An alanine near the end of a helix is the landmark of this site: its side chain is so small that a binder can gather closely around it and reach the backbone of the loop that follows. The target is a sialate O-acetylesterase from Verrucomicrobiae, possibly a single domain of it, and the binder is a nanobody. All structures and outcomes here are computed predictions, and none has been measured in a laboratory.

Target sequence: MKTRAQFLTFLTFAVLATTCVSQVQAQGGKTPDVVFLFIGQSNMAGRAAIEAEDEGVIPGALLWNIGEKKWEPAEAPFNRYSPHRKELSMQRLNPGPSFAKAWLAANPGKTIGIVCSVRGGTKIEEWEKGREKPFPLYDSAIAATKEALAAGGAKLGGILWHQGEGNSGAAAAYPEKLSRLVETLRQEFGNPALPFVFGQIGQWNPDYAAFNTMIVEQPARIPHSACVRTDGLTNIDDAHFDSKSQRELGRRYFDAWKSLQ

Starting nanobody: QVQLQESGGGLVEAGGSLRLSCLGSGLTSNFYAMGWFRQAPGKEREFVASILWSDGSTNYADSVKGRFTISRDNAKNTVYLQMSSLKPEDTAVYYCAGISGNAWNVWGQGTQVTVSS

The predicted pose of the binder on its target:
Amino acid sequence: MKTRAQFLTFLTFAVLATTCVSQVQAQGGKTPDVVFLFIGQSNMAGRAAIEAEDEGVIPGALLWNIGEKKWEPAEAPFNRYSPHRKELSMQRLNPGPSFAKAWLAANPGKTIGIVCSVRGGTKIEEWEKGREKPFPLYDSAIAATKEALAAGGAKLGGILWHQGEGNSGAAAAYPEKLSRLVETLRQEFGNPALPFVFGQIGQWNPDYAAFNTMIVEQPARIPHSACVRTDGLTNIDDAHFDSKSQRELGRRYFDAWKSLQ
Amino acid sequence: QVQLQESGGGLVEAGGSLRLSCLGSGLTSNFYAMGWFRQAPGKEREFVASILWSDGSTNYADSVKGRFTISRDNAKNTVYLQMSSLKPEDTAVYYCAGISGNAWNVWGQGTQVTVSS
């Protein structure tokens, strides 16, 4: 028996958490104990196929319906309510479902809330506060998150960012822009220690190499942040992770967020 | 700093009505919502209702929807919870709370509501 006590206890909590989460889900009316904001471009919007193992409601997870302004049981695709692009073929599997499952396994009896406000094909500059083109990305994400908290989400536990493909040709300019975005987000929520997790982009594309070298260095500039590595992850095309890699990416995002606790 | 003061709790018969008030002071630019939570003995604190300070949008827990109404008085920085069709299950300490920044992190001391059967 390996673990042993640690693994057994953790596995027991995971099994009990699944049972408890199912009972909590059946009771209805719960509000999130913690809320996470997901922002970024196409890999965070979700381009990978939703497969059979990704289907269905995740017990204990709630998704913020941005349009109707209410919490609902969460199921993939998590970016389905983004106001930035309505076409569901552009909002498939992202890291959100596996992040939520990992969080729930570690927090038995608790409820996670997800706000997903993501748009593919965007550069970090378009996420600056007050920018209106191609859409008010920053302002919409902030408004959605504040509305989600006001609907009973107990606290914002962190912001998960995945973006860089649109900036891969100008990697040297990214550190200052990322630091400024994080500072502005933290000012917006009045918390200079708000956890911020981001990641490398696809390592299979040599055009991304300079960005991937730069981005892993950014936690040294940005306190209370962590960078997810994408070693060994695989793709569906030049820019996008496949479904297996999206699930692993979500788990890595959770591990990185947990390391900031 | 933001402070919240509840009033209006008490004893009421099932089917009756009661109005809670919450006076806010020291409101800042990071303060953007007020609302009510409640905690029955031996139970976890639960969300009841909220109102966004900027535009008056409201939210309700399913258990109180249609029976409770949250409102505000712009001139007095006061939020009200009008409770009607009260049930013994509504018996709890009711806390006024507010969002400042990233969390429900401003709390009043609570007011007891007891609904007798």

Residues are numbered sequentially along each chain, not by an antibody scheme. The landmark is target Ala150. In the starting model, the binder's Ser50 hydrogen-bonds to its backbone, while Leu52, Ile99 and Trp104 lie against it.

## Ala103Glu

Binder Ala103, in CDR3, rests against target Lys155. Replacing it with glutamate gives a mutant that is predicted to bind more tightly, and this becomes the best design so far.

Glu103 rests against the same lysine. No salt bridge appears in the model, but a long acidic side chain plausibly suits a long basic neighbor through both reach and charge.

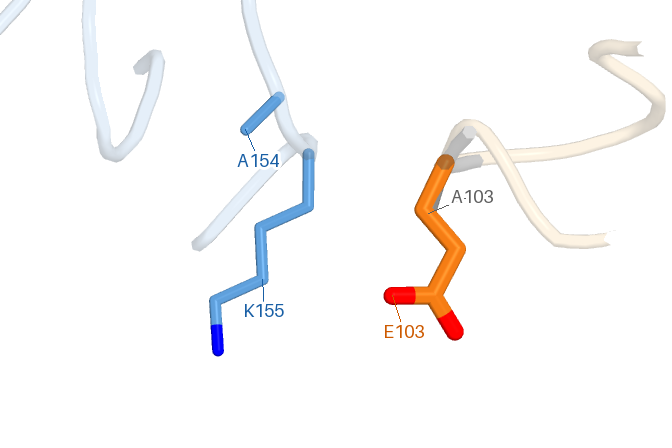
Ala103Glu beside target Ala154 and Lys155, with the old side chain in gray, the new one in orange and target residues in blue. The close-ups each come from a single predicted structure, whose polar contacts are dashed; the description keeps to bonds found in a majority of the models.

## Tyr32Ile

In CDR1, binder Tyr32 leans on Lys146 of the target helix. With isoleucine in its place, predicted binding is essentially unchanged, so the edit is set aside.

Ile32 still meets Lys146, although binder Asn102 stops packing against target Phe189. The lysine's hydrocarbon stem seems to accept either an aromatic or an aliphatic partner.

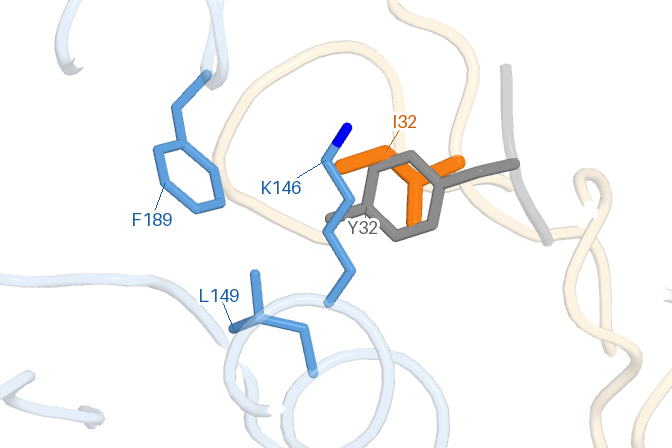
Tyr32Ile with target Lys146, Leu149 and Phe189.

## Ile99Met/Trp104Ser

Both edits fall in CDR3. Ile99 touches target Leu149. Trp104 lies against target Ala150 and Ala154, hydrogen-bonds to the backbone of Leu149 and Gly153, and pairs its own backbone with that of Ala154. The predicted effect is strongly negative, and neither edit is kept.

The model no longer places the binder with confidence, so there are no new contacts to interpret. Serine has neither the surface nor the reach of tryptophan, which makes it a natural suspect, but the two edits cannot be separated here.

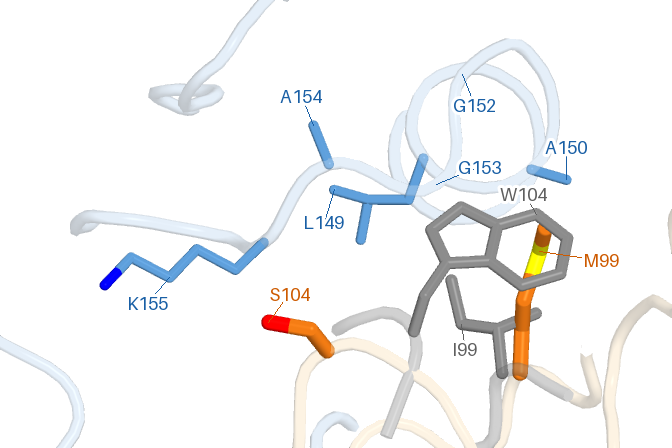
Trp104Ser and Ile99Met with target Leu149, Ala150 and the stretch from Gly152 to Lys155.

## Glu103Asp

This edit shortens the binder side chain lying against target Lys155 by one carbon while preserving its charge. The mutant underperforms in silico, and Glu103 stays.

Asp103 still touches the lysine, and binder Asn102 even gains a hydrogen bond to target Asn191. The contacts therefore do not explain the loss. Perhaps the shorter side chain holds its charge in a less useful place.

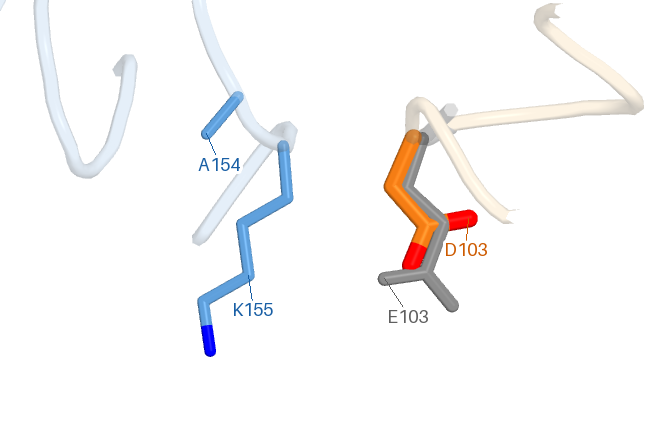
Glu103Asp beside target Ala154 and Lys155.

## Asn102Leu

Binder Asn102, in CDR3, makes backbone-to-backbone hydrogen bonds with target Leu156 and Phe189 and nestles against Phe189 and Asn191. Leucine here is expected neither to help nor to hurt, and asparagine is retained.

Leu102 extends the packing to target Leu156 and Leu194 but gives up the backbone bond to Phe189. Elsewhere, binder Asn59 gains a hydrogen bond to the backbone of target Lys69. The gains and the loss may roughly cancel.

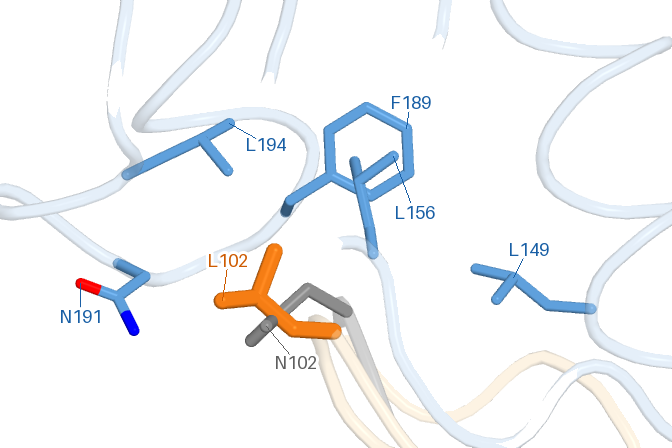
Asn102Leu among target Leu149, Leu156, Phe189, Asn191 and Leu194.

## Gly101Lys

Gly101 of CDR3 only grazes target Leu149, Phe189 and Gly190. Giving it a lysine side chain makes little difference to the prediction, and the edit is not carried forward.

Lys101 settles against Gly190. Meanwhile, binder Asn102 loses its packing on target Phe189, and binder Glu44 comes near the like charge of target Asp33. There appears to be room for a flexible side chain, but no net benefit from this one.

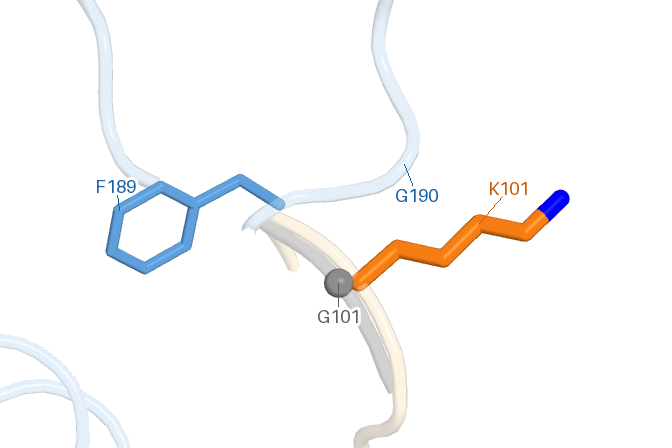
Gly101Lys next to target Phe189 and Gly190.

## Asp55Ser/Gly101Gln

Asp55, in CDR2, brushes target Lys69, while Gly101 has only its faint contact with Leu149, Phe189 and Gly190. Together the edits produce a large predicted loss, and both are discarded.

Ser55 has no lasting contact with the target, and Gln101 lies against Gly190, as lysine did. Removing an acid near Lys69 could cost some attraction, but these small contact changes do not account for so large an effect, and neither edit is tested alone.

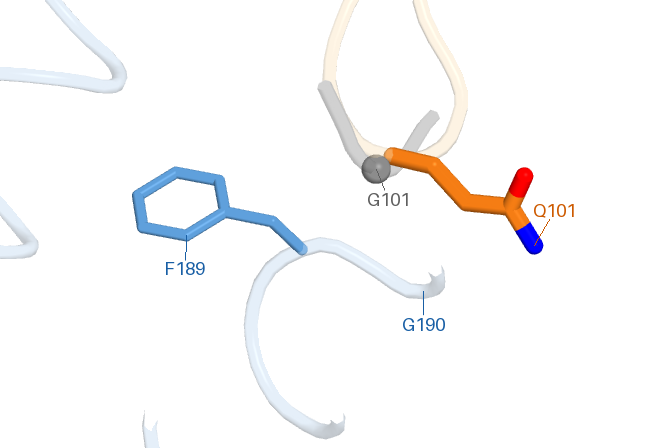
Gly101Gln next to target Phe189 and Gly190.

## Trp53Leu

Binder Trp53 belongs to CDR2 and has no persistent contact with the target. The leucine mutant outperforms the best design so far in silico and takes its place, carrying Glu103 with it.

Leu53 makes no persistent contact either, so the interface offers no direct explanation. An indirect effect on the shape of CDR2 is one possibility.

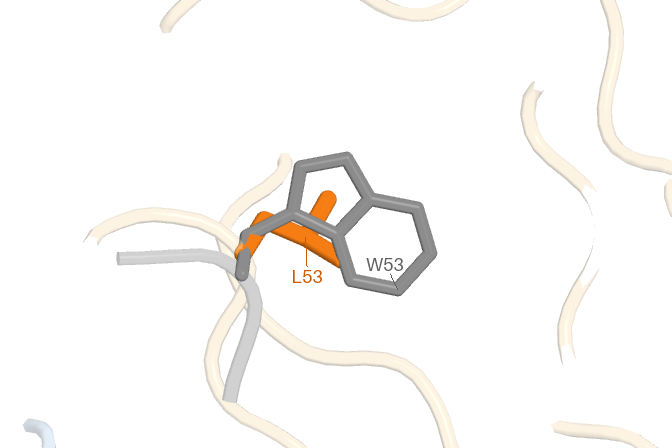
Trp53Leu, with no target residue close enough to be drawn.

## Trp104Phe

In the design carrying Leu53, binder Trp104 covers target Ala150 and Ala154, hydrogen-bonds to the backbone of Leu149 and pairs backbones with Ala154. The change to phenylalanine is expected to hurt binding, so tryptophan remains.

Phe104 keeps only the contact with Ala150, and the binder's framework residue Phe47 loses touch with target Thr31. Phenylalanine is smaller and lacks the indole NH, so it probably cannot both cover this patch and satisfy an exposed backbone carbonyl.

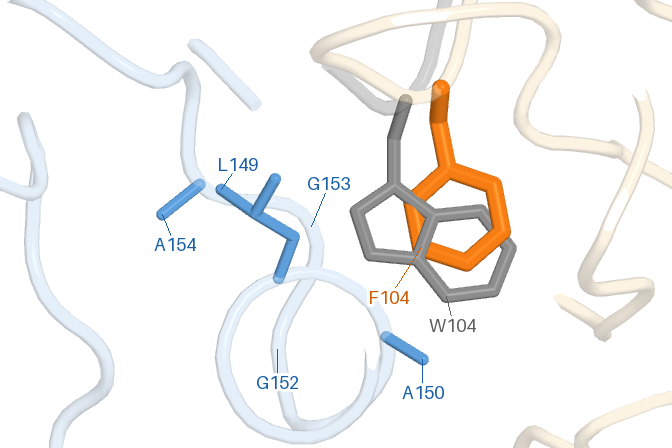
Trp104Phe with target Leu149, Ala150, Gly152, Gly153 and Ala154.

## Asn59Glu

Binder Asn59, in CDR2, touches target Ala151 and hydrogen-bonds to the backbone of Lys69. With glutamate, the nanobody is predicted to bind much more weakly, and the edit is dropped.

Glu59 retains the Ala151 contact but not the hydrogen bond. A likely difficulty is that it brings a charge to a partly nonpolar patch, near target Trp64 and the similarly charged Glu147, without finding a partner.

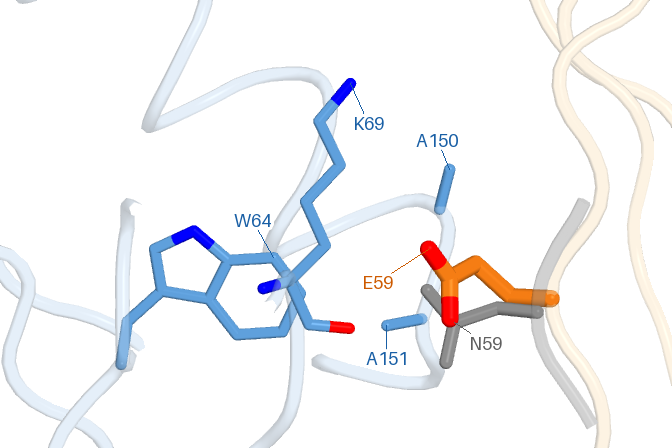
Asn59Glu among target Trp64, Lys69, Ala150 and Ala151.

## Tyr32Ile/Asn59Phe

This mutant replaces both the binder tyrosine that leans on target Lys146 and the asparagine that contacts Ala151 and the Lys69 backbone. The result is a predicted gain, and both edits join Leu53 and Glu103 in the best design so far.

Ile32 keeps the Lys146 contact. Phe59 forgoes the hydrogen bond but spreads across target Trp64, Glu147, Ala150 and Ala151, so that bond is evidently dispensable. Tyr32Ile alone was neutral in an earlier design, which suggests that the ring's broader packing is responsible, although Asn59Phe is not tested by itself.

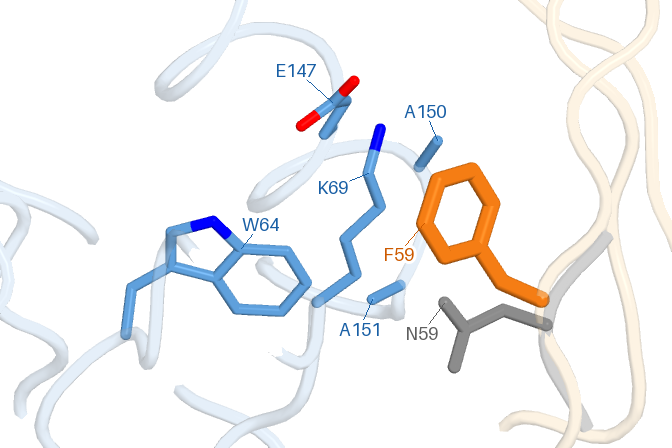
Asn59Phe among target Trp64, Lys69, Glu147, Ala150 and Ala151.

## Trp104Phe alongside Ile32 and Phe59

In this background, binder Trp104 hydrogen-bonds to the backbone of both target Leu149 and Gly153, as well as covering Ala150 and Ala154 and pairing backbones with Ala154. Phenylalanine underperforms by a wide margin in silico and is not adopted.

Phe104 preserves the Ala150 contact and the backbone pairing, but loses the side-chain hydrogen bonds and the packing on Ala154. Binder Ile99 now touches target Ala150, and binder Asp55 approaches the like charge of target Glu147. The losses common to both phenylalanine mutants point to the indole's size and NH group as what matters.

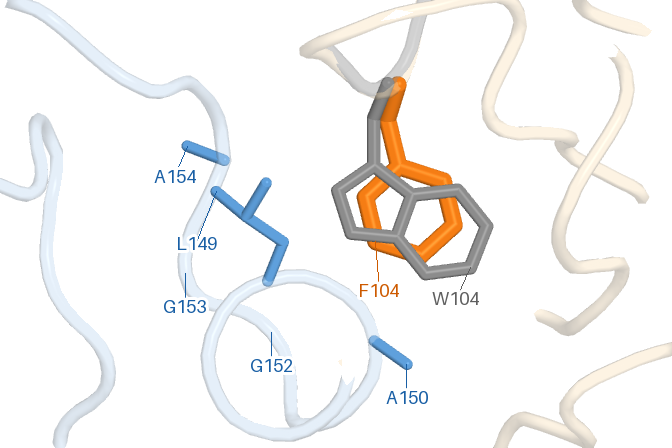
Trp104Phe with target Leu149, Ala150 and the loop residues Gly152, Gly153 and Ala154.

## Phe59Val/Gly101Phe

Binder Phe59 spans target Trp64, Glu147, Ala150 and Ala151, whereas Gly101 scarcely reaches Phe189 and Gly190. The predicted effect of editing both is sharply negative, and the best design so far stands.

Val59 reaches only Ala151. Phe101 lies against Phe189 and Gly190, but its neighbor Asn102 loses a hydrogen bond to the target Leu156 backbone, its backbone pairing with Phe189 and its contact with Asn191. Lost packing at 59, crowding at 101 or both could be responsible.

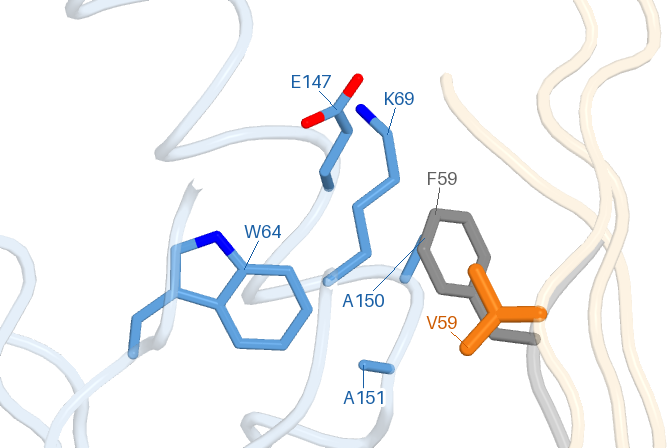
Phe59Val among target Trp64, Lys69, Glu147, Ala150 and Ala151.

## Glu103Met

Here the binder glutamate against target Lys155 gives way to an uncharged side chain of similar length. A large predicted loss follows, and Glu103 is kept.

Met103 still touches the lysine, so contact alone does not distinguish the two. Considered with alanine and aspartate, the result suggests that this position benefits from length and negative charge together.

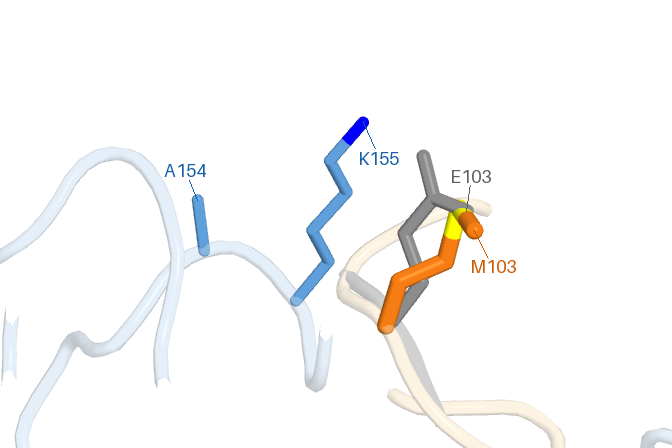
Glu103Met beside target Ala154 and Lys155.

## What the target asks of a binder

The best design overall is Tyr32Ile/Trp53Leu/Asn59Phe/Ala103Glu. It has a confidently modelled interface and is predicted to bind much more tightly than the starting nanobody.

Final sequence: QVQLQESGGGLVEAGGSLRLSCLGSGLTSNFIAMGWFRQAPGKEREFVASILLSDGSTFYADSVKGRFTISRDNAKNTVYLQMSSLKPEDTAVYYCAGISGNEWNVWGQGTQVTVSS

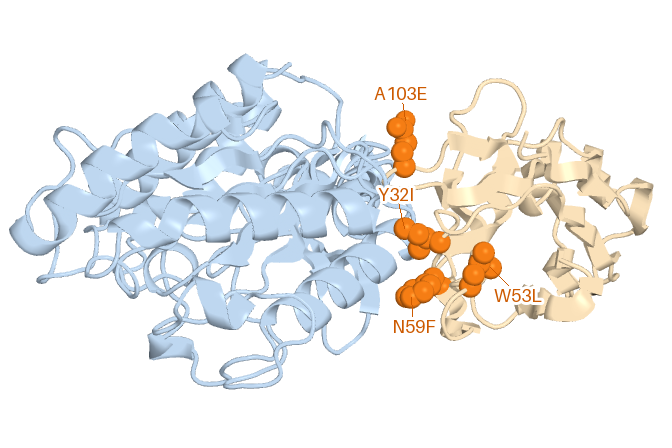
The final complex, with the target in pale blue, the binder in pale orange and the side chains that differ from the start as orange spheres.

The predictions favor a binder that surrounds target Ala150 and Ala151 with nonpolar side chains and hydrogen-bonds to the exposed backbone nearby. Binder Trp104 does both, reaching the backbone of target Leu149, Gly153 and Ala154. Phe47, Ser50, Leu52 and Ile99 complete the modelled rim, though none is varied alone. The best design has an aromatic ring at 59, reaching target Trp64, and glutamate is preferred at 103, beside target Lys155. Leucine is favored over tryptophan at 53 for reasons the contacts do not reveal.

Other binder positions are more forgiving. Position 32 accepts tyrosine or isoleucine against target Lys146, and 102 accepts asparagine or leucine, both pairing with the backbone of target Leu156. Lysine is tolerated at 101, but no replacement tried improves on glycine.

The predictions argue against a smaller ring at 104, glutamate at 59, and a shorter or uncharged side chain at 103. The pairs Ile99Met/Trp104Ser, Asp55Ser/Gly101Gln and Phe59Val/Gly101Phe are also disfavored, although the cost of each member remains unresolved.